Target, a DUF3016 domain-containing protein from a Gammaproteobacteria bacterium: MRAIRNGIILVLLLGIAGLAEAKRTEFLVNLENNTILTSSGKPPSIEAVAQAIRAAGASQAYPWTASGGDSGVLQLTTLVRNKHTVVVNVTFDTKTYGIRYASSINMNYKNKAGIGKEIIHPFYNDWVALLKQGIDAELQKL

Starting nanobody, numbered sequentially along the chain: DVQLVESGGGLVQPGGSLRLSCAASESILSGRSIAWYRQGPGEQRELVAVILGDGLITYADSVKGRFTISRDNAKNMVYLLMSNLRPEDTAVYYCNRLGGRPWGQGTQVTVSS

Modelled complex:
């Protein structure tokens, strides 16, 4: 079904508001080499780390669905307000983990190849920072 | 780089309440994610509450149901209302942009009988 008449009219009216939102970008931040700290002071099992990552993702205000990744990699996906999709790869072992951008929809992502830097809507960095804090909190419980 | 100033801490009995304030310049808080953190004696700084740039609010499990974060854009303020305070809530409290630096001086909250 193509609602071209109504869809075009709505797109034109919303396009002005969308231009203001689309101008917001900042440098994408990957959160690498995060030390795993537990209250026990002992290295957790790799299975316990994976479960902590899954639990942290699921408990976020914008929940992350975990998939795959039994060999020290979990892929986490969030869909925010039925508008933004973000996928990150969380790599981990018993001592460290990292959170790295994988893909997104409607996050204004661009790779600025001339300077080797990536830019994205600032919300990405916020949501990933919250995910990191949640992972650290779950790991602390071990 | 934006300066955020914490205030409103003090000495309070268990079960009491306090409201902390986070003051910023007029141009900063709208559309930004602001967080409250705390650091108790000998502890790592931990996240307590966040208000995201889109208005979504989240809390650490240890404070859910007792603490309320809010924003007043007209006054360029973020608040943390702390109710039913416990001795383990004793800490220096900081506000900052989520993931931001540098840290301010913080405001001390002491819960003691």
């Amino acid at each position: 079904m193509r609602a071209i008449r109504n869809g075009i009219i709505l797109v034109l009216l919303l396009g002005i508001a969308g231009l203001a939102e689309a101008k917001r970008t900042e440098f994408l931040v990957n959160l690498e080499n995060n030390t795993i700290l537990t209250s026990s002071g002992k290295p957790p099992s790799i299975e316990a780390v994976a479960q902590a990552i899954r639990a942290a993702g699921a408990s976020q205000a914008y929940p992350w669905t975990a998939s795959g990744g039994d060999s020290g990699v979990l892929q986490l996906t969030t869909l925010v307000r039925n508008k933004h999709t973000v996928v990150v790869n969380v790599t981990f072992d018993t001592k460290t983990y990292g959170i790295r951008y994988a893909s997104s929809i409607n996050m204004n992502y661009k790779n600025k190849a001339g300077i080797g830097k990536e830019i994205i809507h600032p919300f990405y960095n916020d949501w990933v920072a919250l995910l990191k804090q949640g992972i650290d909190a779950e790991l602390q419980k071990l | 780089d934006v300066q955020l100033v914490e205030s409103g801490g003090g000495l309070v009995q268990p079960g009491g309440s306090l409201r902390l304030s986070c003051a910023a310049s007029e141009s900063i808080l709208s559309g930004r994610s602001i967080a409250w953190y705390r650091q108790g004696p000998g502890e790592q700084r931990e996240l307590v509450a966040v208000i995201l740039g889109d208005g979504l609010i989240t809390y650490a499990d240890s404070v859910k149901g007792r603490f309320t974060i809010s924003r007043d854009n007209a006054k360029n303020m973020v608040y943390l209302l702390m109710s039913n305070l416990r001795p383990e809530d004793t800490a220096v409290y900081y506000c900052n942009r989520l993931g931001g630096r540098p840290w301010g001086q913080g405001t001390q909250v002491t819960v003691s009988s």

All structures and binding outcomes described here were predicted computationally, and none was measured.

## Trial 1: position 56

With phenylalanine in place of Leu56 in the binder's CDR2, predicted affinity decreased. Neither the starting design nor the variant could be placed reliably on the target, so no contacts were available to explain the difference. The starting design remained the incumbent.

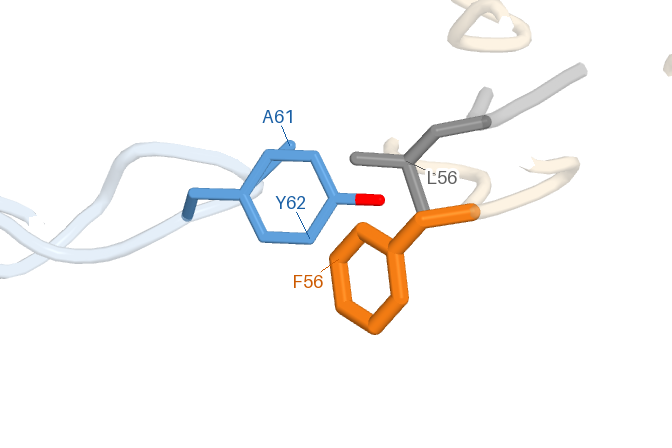
Phenylalanine in place of Leu56 near target Ala61 and Tyr62, with the old side chain gray, the new one orange and target residues blue. Dashes in these pictures mark polar contacts in a single prediction; the text goes by what most predictions agree on, which may be fewer bonds.

## Trial 2: positions 32 and 56

Tyrosine in place of Arg32 in CDR1, together with proline in place of Leu56, scored above the starting design in silico. A defined binding pose emerged, with Tyr32 against target Arg24 and Pro56 against target Ala61 and Tyr62. Removing a positive charge near Arg24 may have relieved repulsion, and proline may have stiffened CDR2, but neither replacement could be credited individually. Both were carried forward in the new incumbent.

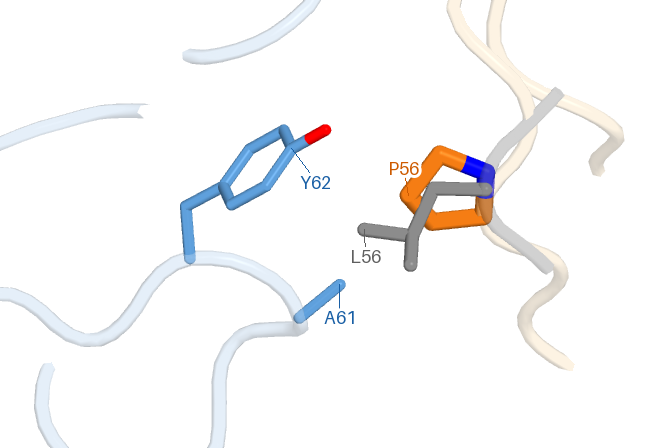
Proline in place of Leu56, shown with target Ala61 and Tyr62.

## Trial 3: position 53

Serine in place of Gly53 in CDR2 had a strongly negative predicted effect. Gly53 had only grazed target Phe123, yet the variant had no dependable pose. The position may have lacked room for a side chain, or required a backbone conformation that glycine adopts more easily. Gly53 was kept.

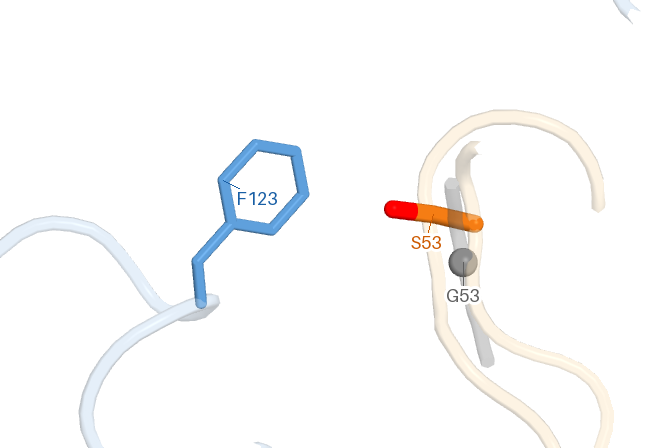
Serine in place of Gly53, shown with target Phe123.

## Trial 4: positions 32 and 54

A variant with threonine in place of Tyr32 and asparagine in place of Asp54 was expected to be a much weaker binder. In the incumbent, Tyr32 lay against target Arg24, while Asp54 in CDR2 formed a salt bridge with target Arg81, hydrogen-bonded to Tyr62, and packed against both residues and Phe123. Asparagine keeps the shape of aspartate without its charge, and threonine offers less surface than tyrosine. Either loss could have left the pose uncertain, and neither replacement was retained.

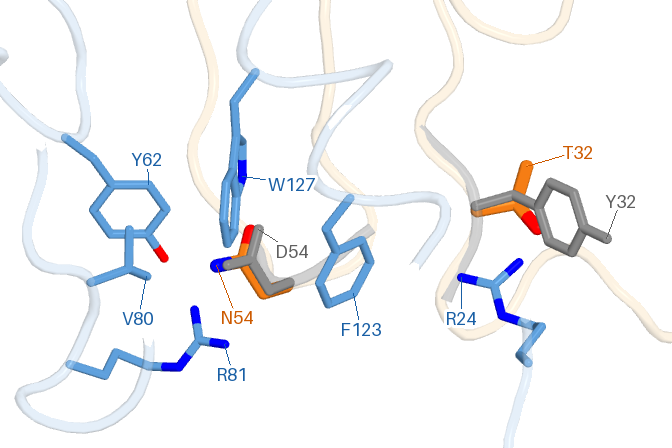
Asparagine in place of Asp54 and threonine in place of Tyr32, overlaid on the incumbent's pose with target residues including Arg24, Tyr62 and Arg81.

## Trial 5: position 97

Predicted affinity fell sharply with histidine in place of Arg97 in CDR3. The arginine had formed salt bridges with target Glu26 and Asp126, whereas the variant found no reliable pose. Histidine is shorter and mostly uncharged at neutral pH, so it probably could not link these acidic residues. The incumbent was unchanged.

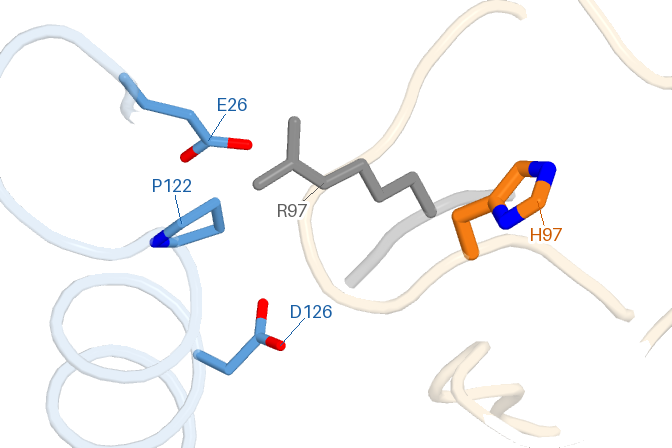
Histidine in place of Arg97, shown with target Glu26, Pro122 and Asp126.

## Trial 6: positions 54 and 56

Combining glutamate in place of Asp54 with alanine in place of Pro56 gave a design that scored far below the incumbent in silico. Its placement on the target was unresolved. Glutamate preserves the negative charge, but its extra length may have misaligned it with target Tyr62 and Arg81. Alanine also removed the ring that had rested on target Ala61 and Tyr62. The effects could not be separated, and both replacements were discarded.

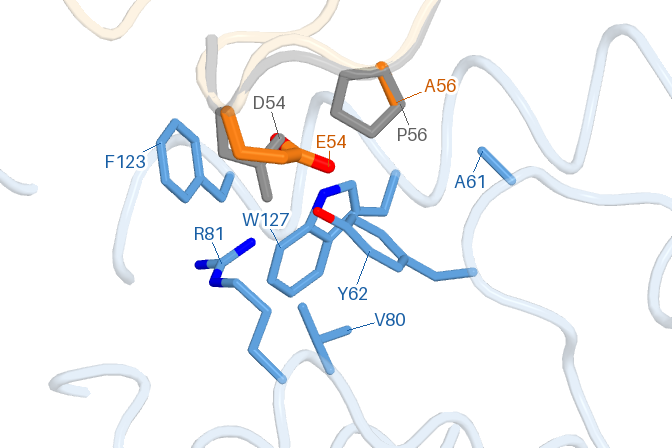
Glutamate in place of Asp54 and alanine in place of Pro56, overlaid on the incumbent's pose with target residues including Ala61, Tyr62 and Arg81.

## Trial 7: position 98

The design with tyrosine in place of Leu98 in CDR3 underperformed the incumbent in silico. Leucine had packed against Asp126, Ala129 and Leu130 on a target helix, and no well-defined pose remained after the replacement. The aromatic ring may have been too large for that surface. Leu98 stayed.

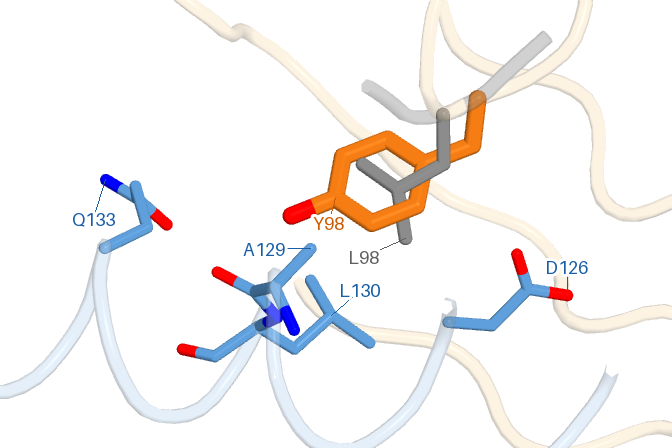
Tyrosine in place of Leu98, shown with target Asp126, Ala129, Leu130 and Gln133.

## Trial 8: position 32

For glutamine in place of Tyr32, the predicted effect was negative. The pose shifted, and Gln32 made no consistent contact with the target, whereas tyrosine had packed against target Arg24. An aromatic face suits an arginine neighbor, and the flexible amide apparently offered no equivalent. The incumbent kept Tyr32.

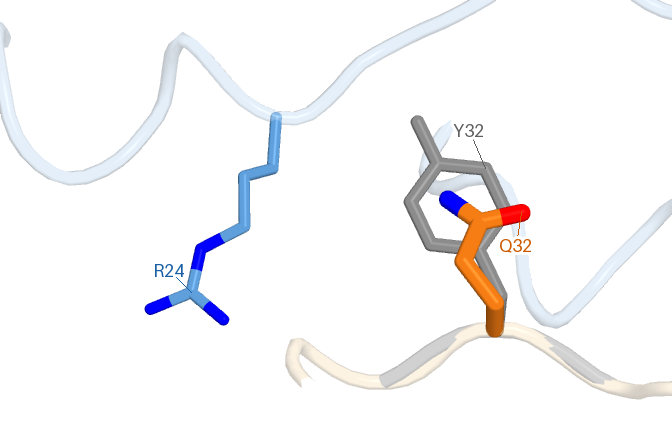
Glutamine in place of Tyr32, shown with target Arg24.

## Trial 9: positions 31 and 98

Glutamine in place of Gly31 in CDR1, paired with tryptophan in place of Leu98, decreased predicted affinity. Gly31 had made a backbone hydrogen bond to target Arg24 and Leu98 had lain along the target helix, but the variant's pose was unreliable. Crowding by tryptophan would be consistent with the tyrosine result, although a disturbed CDR1 backbone could also have contributed. Neither replacement was carried forward.

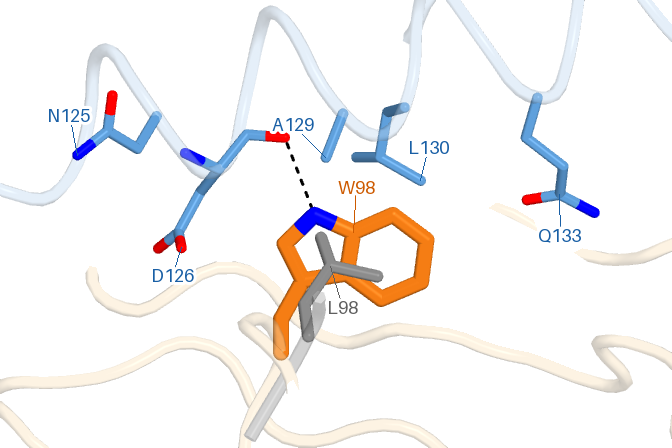
Tryptophan in place of Leu98, shown with target Asn125, Asp126, Ala129, Leu130 and Gln133.

## Trial 10: position 98

Lysine in place of Leu98 was expected to make a far weaker binder. The packing against target Asp126, Ala129 and Leu130 gave way to an undefined pose. Although Asp126 offered an opposite charge, it was already paired with binder Arg97, and a long, charged side chain probably suited the nonpolar Ala129 and Leu130 poorly. The incumbent stood.

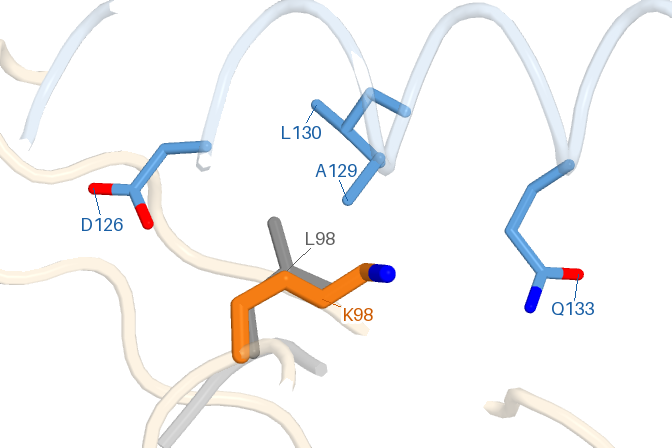
Lysine in place of Leu98, overlaid on the incumbent's pose with target Asp126, Ala129, Leu130 and Gln133.

## Trial 11: position 56

With glycine in place of Pro56, the design scored far below the incumbent in silico. The ring that had contacted target Ala61 and Tyr62 was gone, as was any reliable pose. This replacement isolated the value of proline, which plausibly supplied both a compact packing surface and a restrained CDR2 backbone. Pro56 was retained.

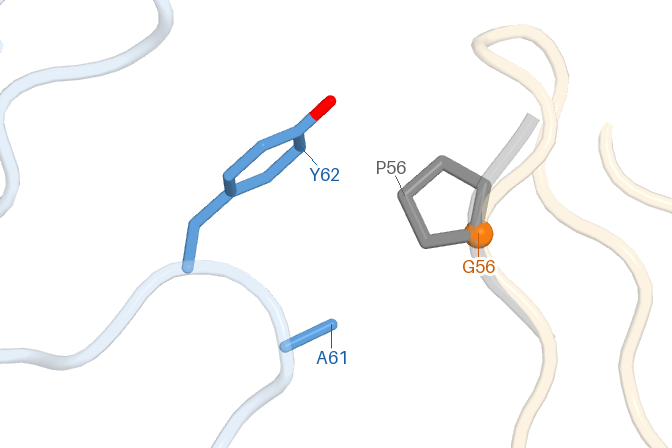
Glycine in place of Pro56, overlaid on the incumbent's pose with target Ala61 and Tyr62.

## Trial 12: positions 50 and 54

Alanine in place of Val50 and isoleucine in place of Asp54, both in CDR2, together caused a large decrease in predicted affinity. Val50 had packed against target Leu130, which alanine would reach less well. Isoleucine could reproduce neither the salt bridge with target Arg81 nor the side-chain hydrogen bond to Tyr62. The variant could not be positioned with confidence, and the responsibility of each replacement was unclear. Both were dropped.

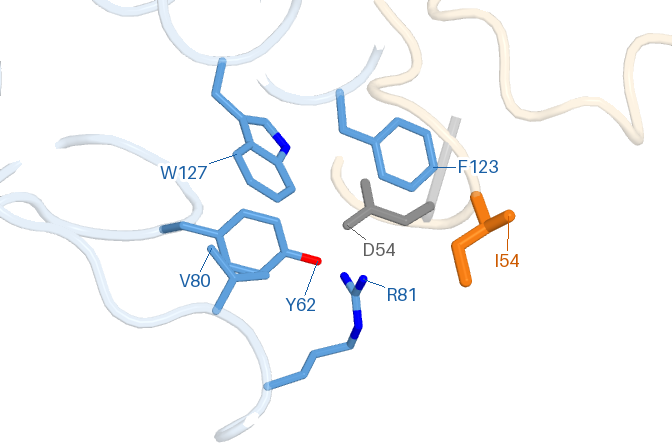
Isoleucine in place of Asp54, overlaid on the incumbent's pose with target Tyr62, Val80, Arg81, Phe123 and Trp127.

## Trial 13: position 33

The variant with leucine in place of Ser33 in CDR1 underperformed by a wide margin in silico. Serine had packed against and hydrogen-bonded to target Asp126, while the variant had no settled pose. Leucine lacks a hydroxyl and probably pushed nonpolar bulk against the carboxylate. Ser33 remained.

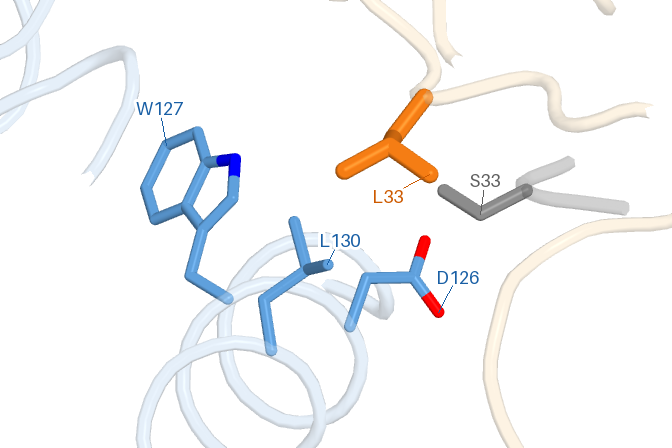
Leucine in place of Ser33, shown with target Asp126, Trp127 and Leu130.

## Trial 14: position 99

Asparagine in place of Gly99 in CDR3 produced a large increase in predicted affinity. Glycine had made no persistent target contact, and asparagine only brushed target Asn125 and Ala129. Such light contact did not explain the size of the gain, though reduced CDR3 flexibility may have contributed. This variant became the incumbent.

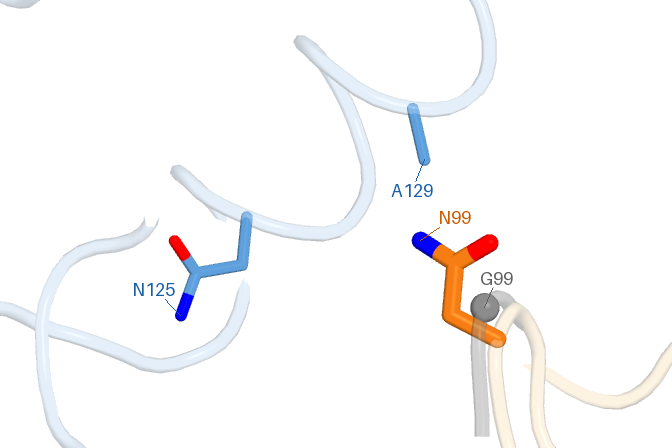
Asparagine in place of Gly99, shown with target Asn125 and Ala129.

## Trial 15: position 98

With proline in place of Leu98, the design outperformed the incumbent in silico. Proline kept the packing against target Asp126 and Leu130, gave up Ala129, and added a backbone hydrogen bond to Gln133. Elsewhere in the binder, Ser33 gained a backbone hydrogen bond to target Asp126, and framework Tyr37 packed against and hydrogen-bonded to target Gln133. Binder Leu47 and Leu52 lost contact with target Gln133 and Leu130, respectively. The compact, rigid ring may have seated the binder better against the helix. The replacement was kept.

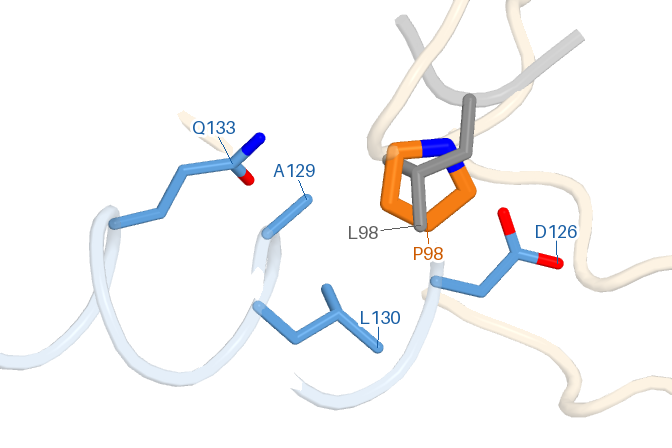
Proline in place of Leu98, shown with target Asp126, Ala129, Leu130 and Gln133.

## Overall best design

The best design carried Tyr32, Pro56, Pro98 and Asn99. It had a confidently modelled interface and was expected to be a much stronger binder than the starting nanobody.

Final sequence: DVQLVESGGGLVQPGGSLRLSCAASESILSGYSIAWYRQGPGEQRELVAVILGDGPITYADSVKGRFTISRDNAKNMVYLLMSNLRPEDTAVYYCNRPNGRPWGQGTQVTVSS

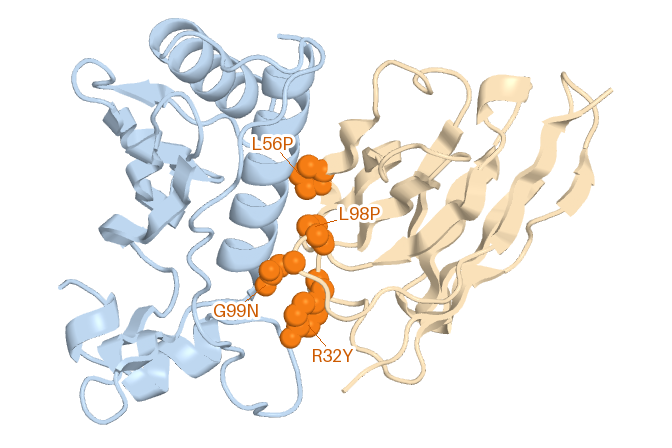
The whole final complex, with the target pale blue, the binder pale orange and side chains that differ from the start as orange spheres.

## What the target favors

Along the target helix, the predictions favored binder Arg97 bridging to Asp126 and the loop residue Glu26, with a small, polar Ser33 also engaging Asp126. Compact nonpolar side chains, binder Val50 and Pro98, covered target Leu130. Binder Tyr37 hydrogen-bonded to target Gln133, and Asn99, preferred over glycine, packed against target Asn125.

At the target loops, the predictions favored an aromatic Tyr32 against target Arg24, which also bonded to the backbone at binder Ser30 and Gly31. In CDR2 they favored Gly53 and a rigid Pro56 against target Tyr62. Binder Leu52 packed against target Tyr62 and Trp127, and the short, acidic Asp54 engaged target Tyr62 and Arg81. Every variant lacking Asp54 fared much worse in silico, although each carried a second replacement.

The predictions argued against aromatic or positively charged residues at binder position 98, histidine at 97, nonpolar bulk at 33, glutamine at 32, glycine at 56, and even a side chain as small as serine at 53.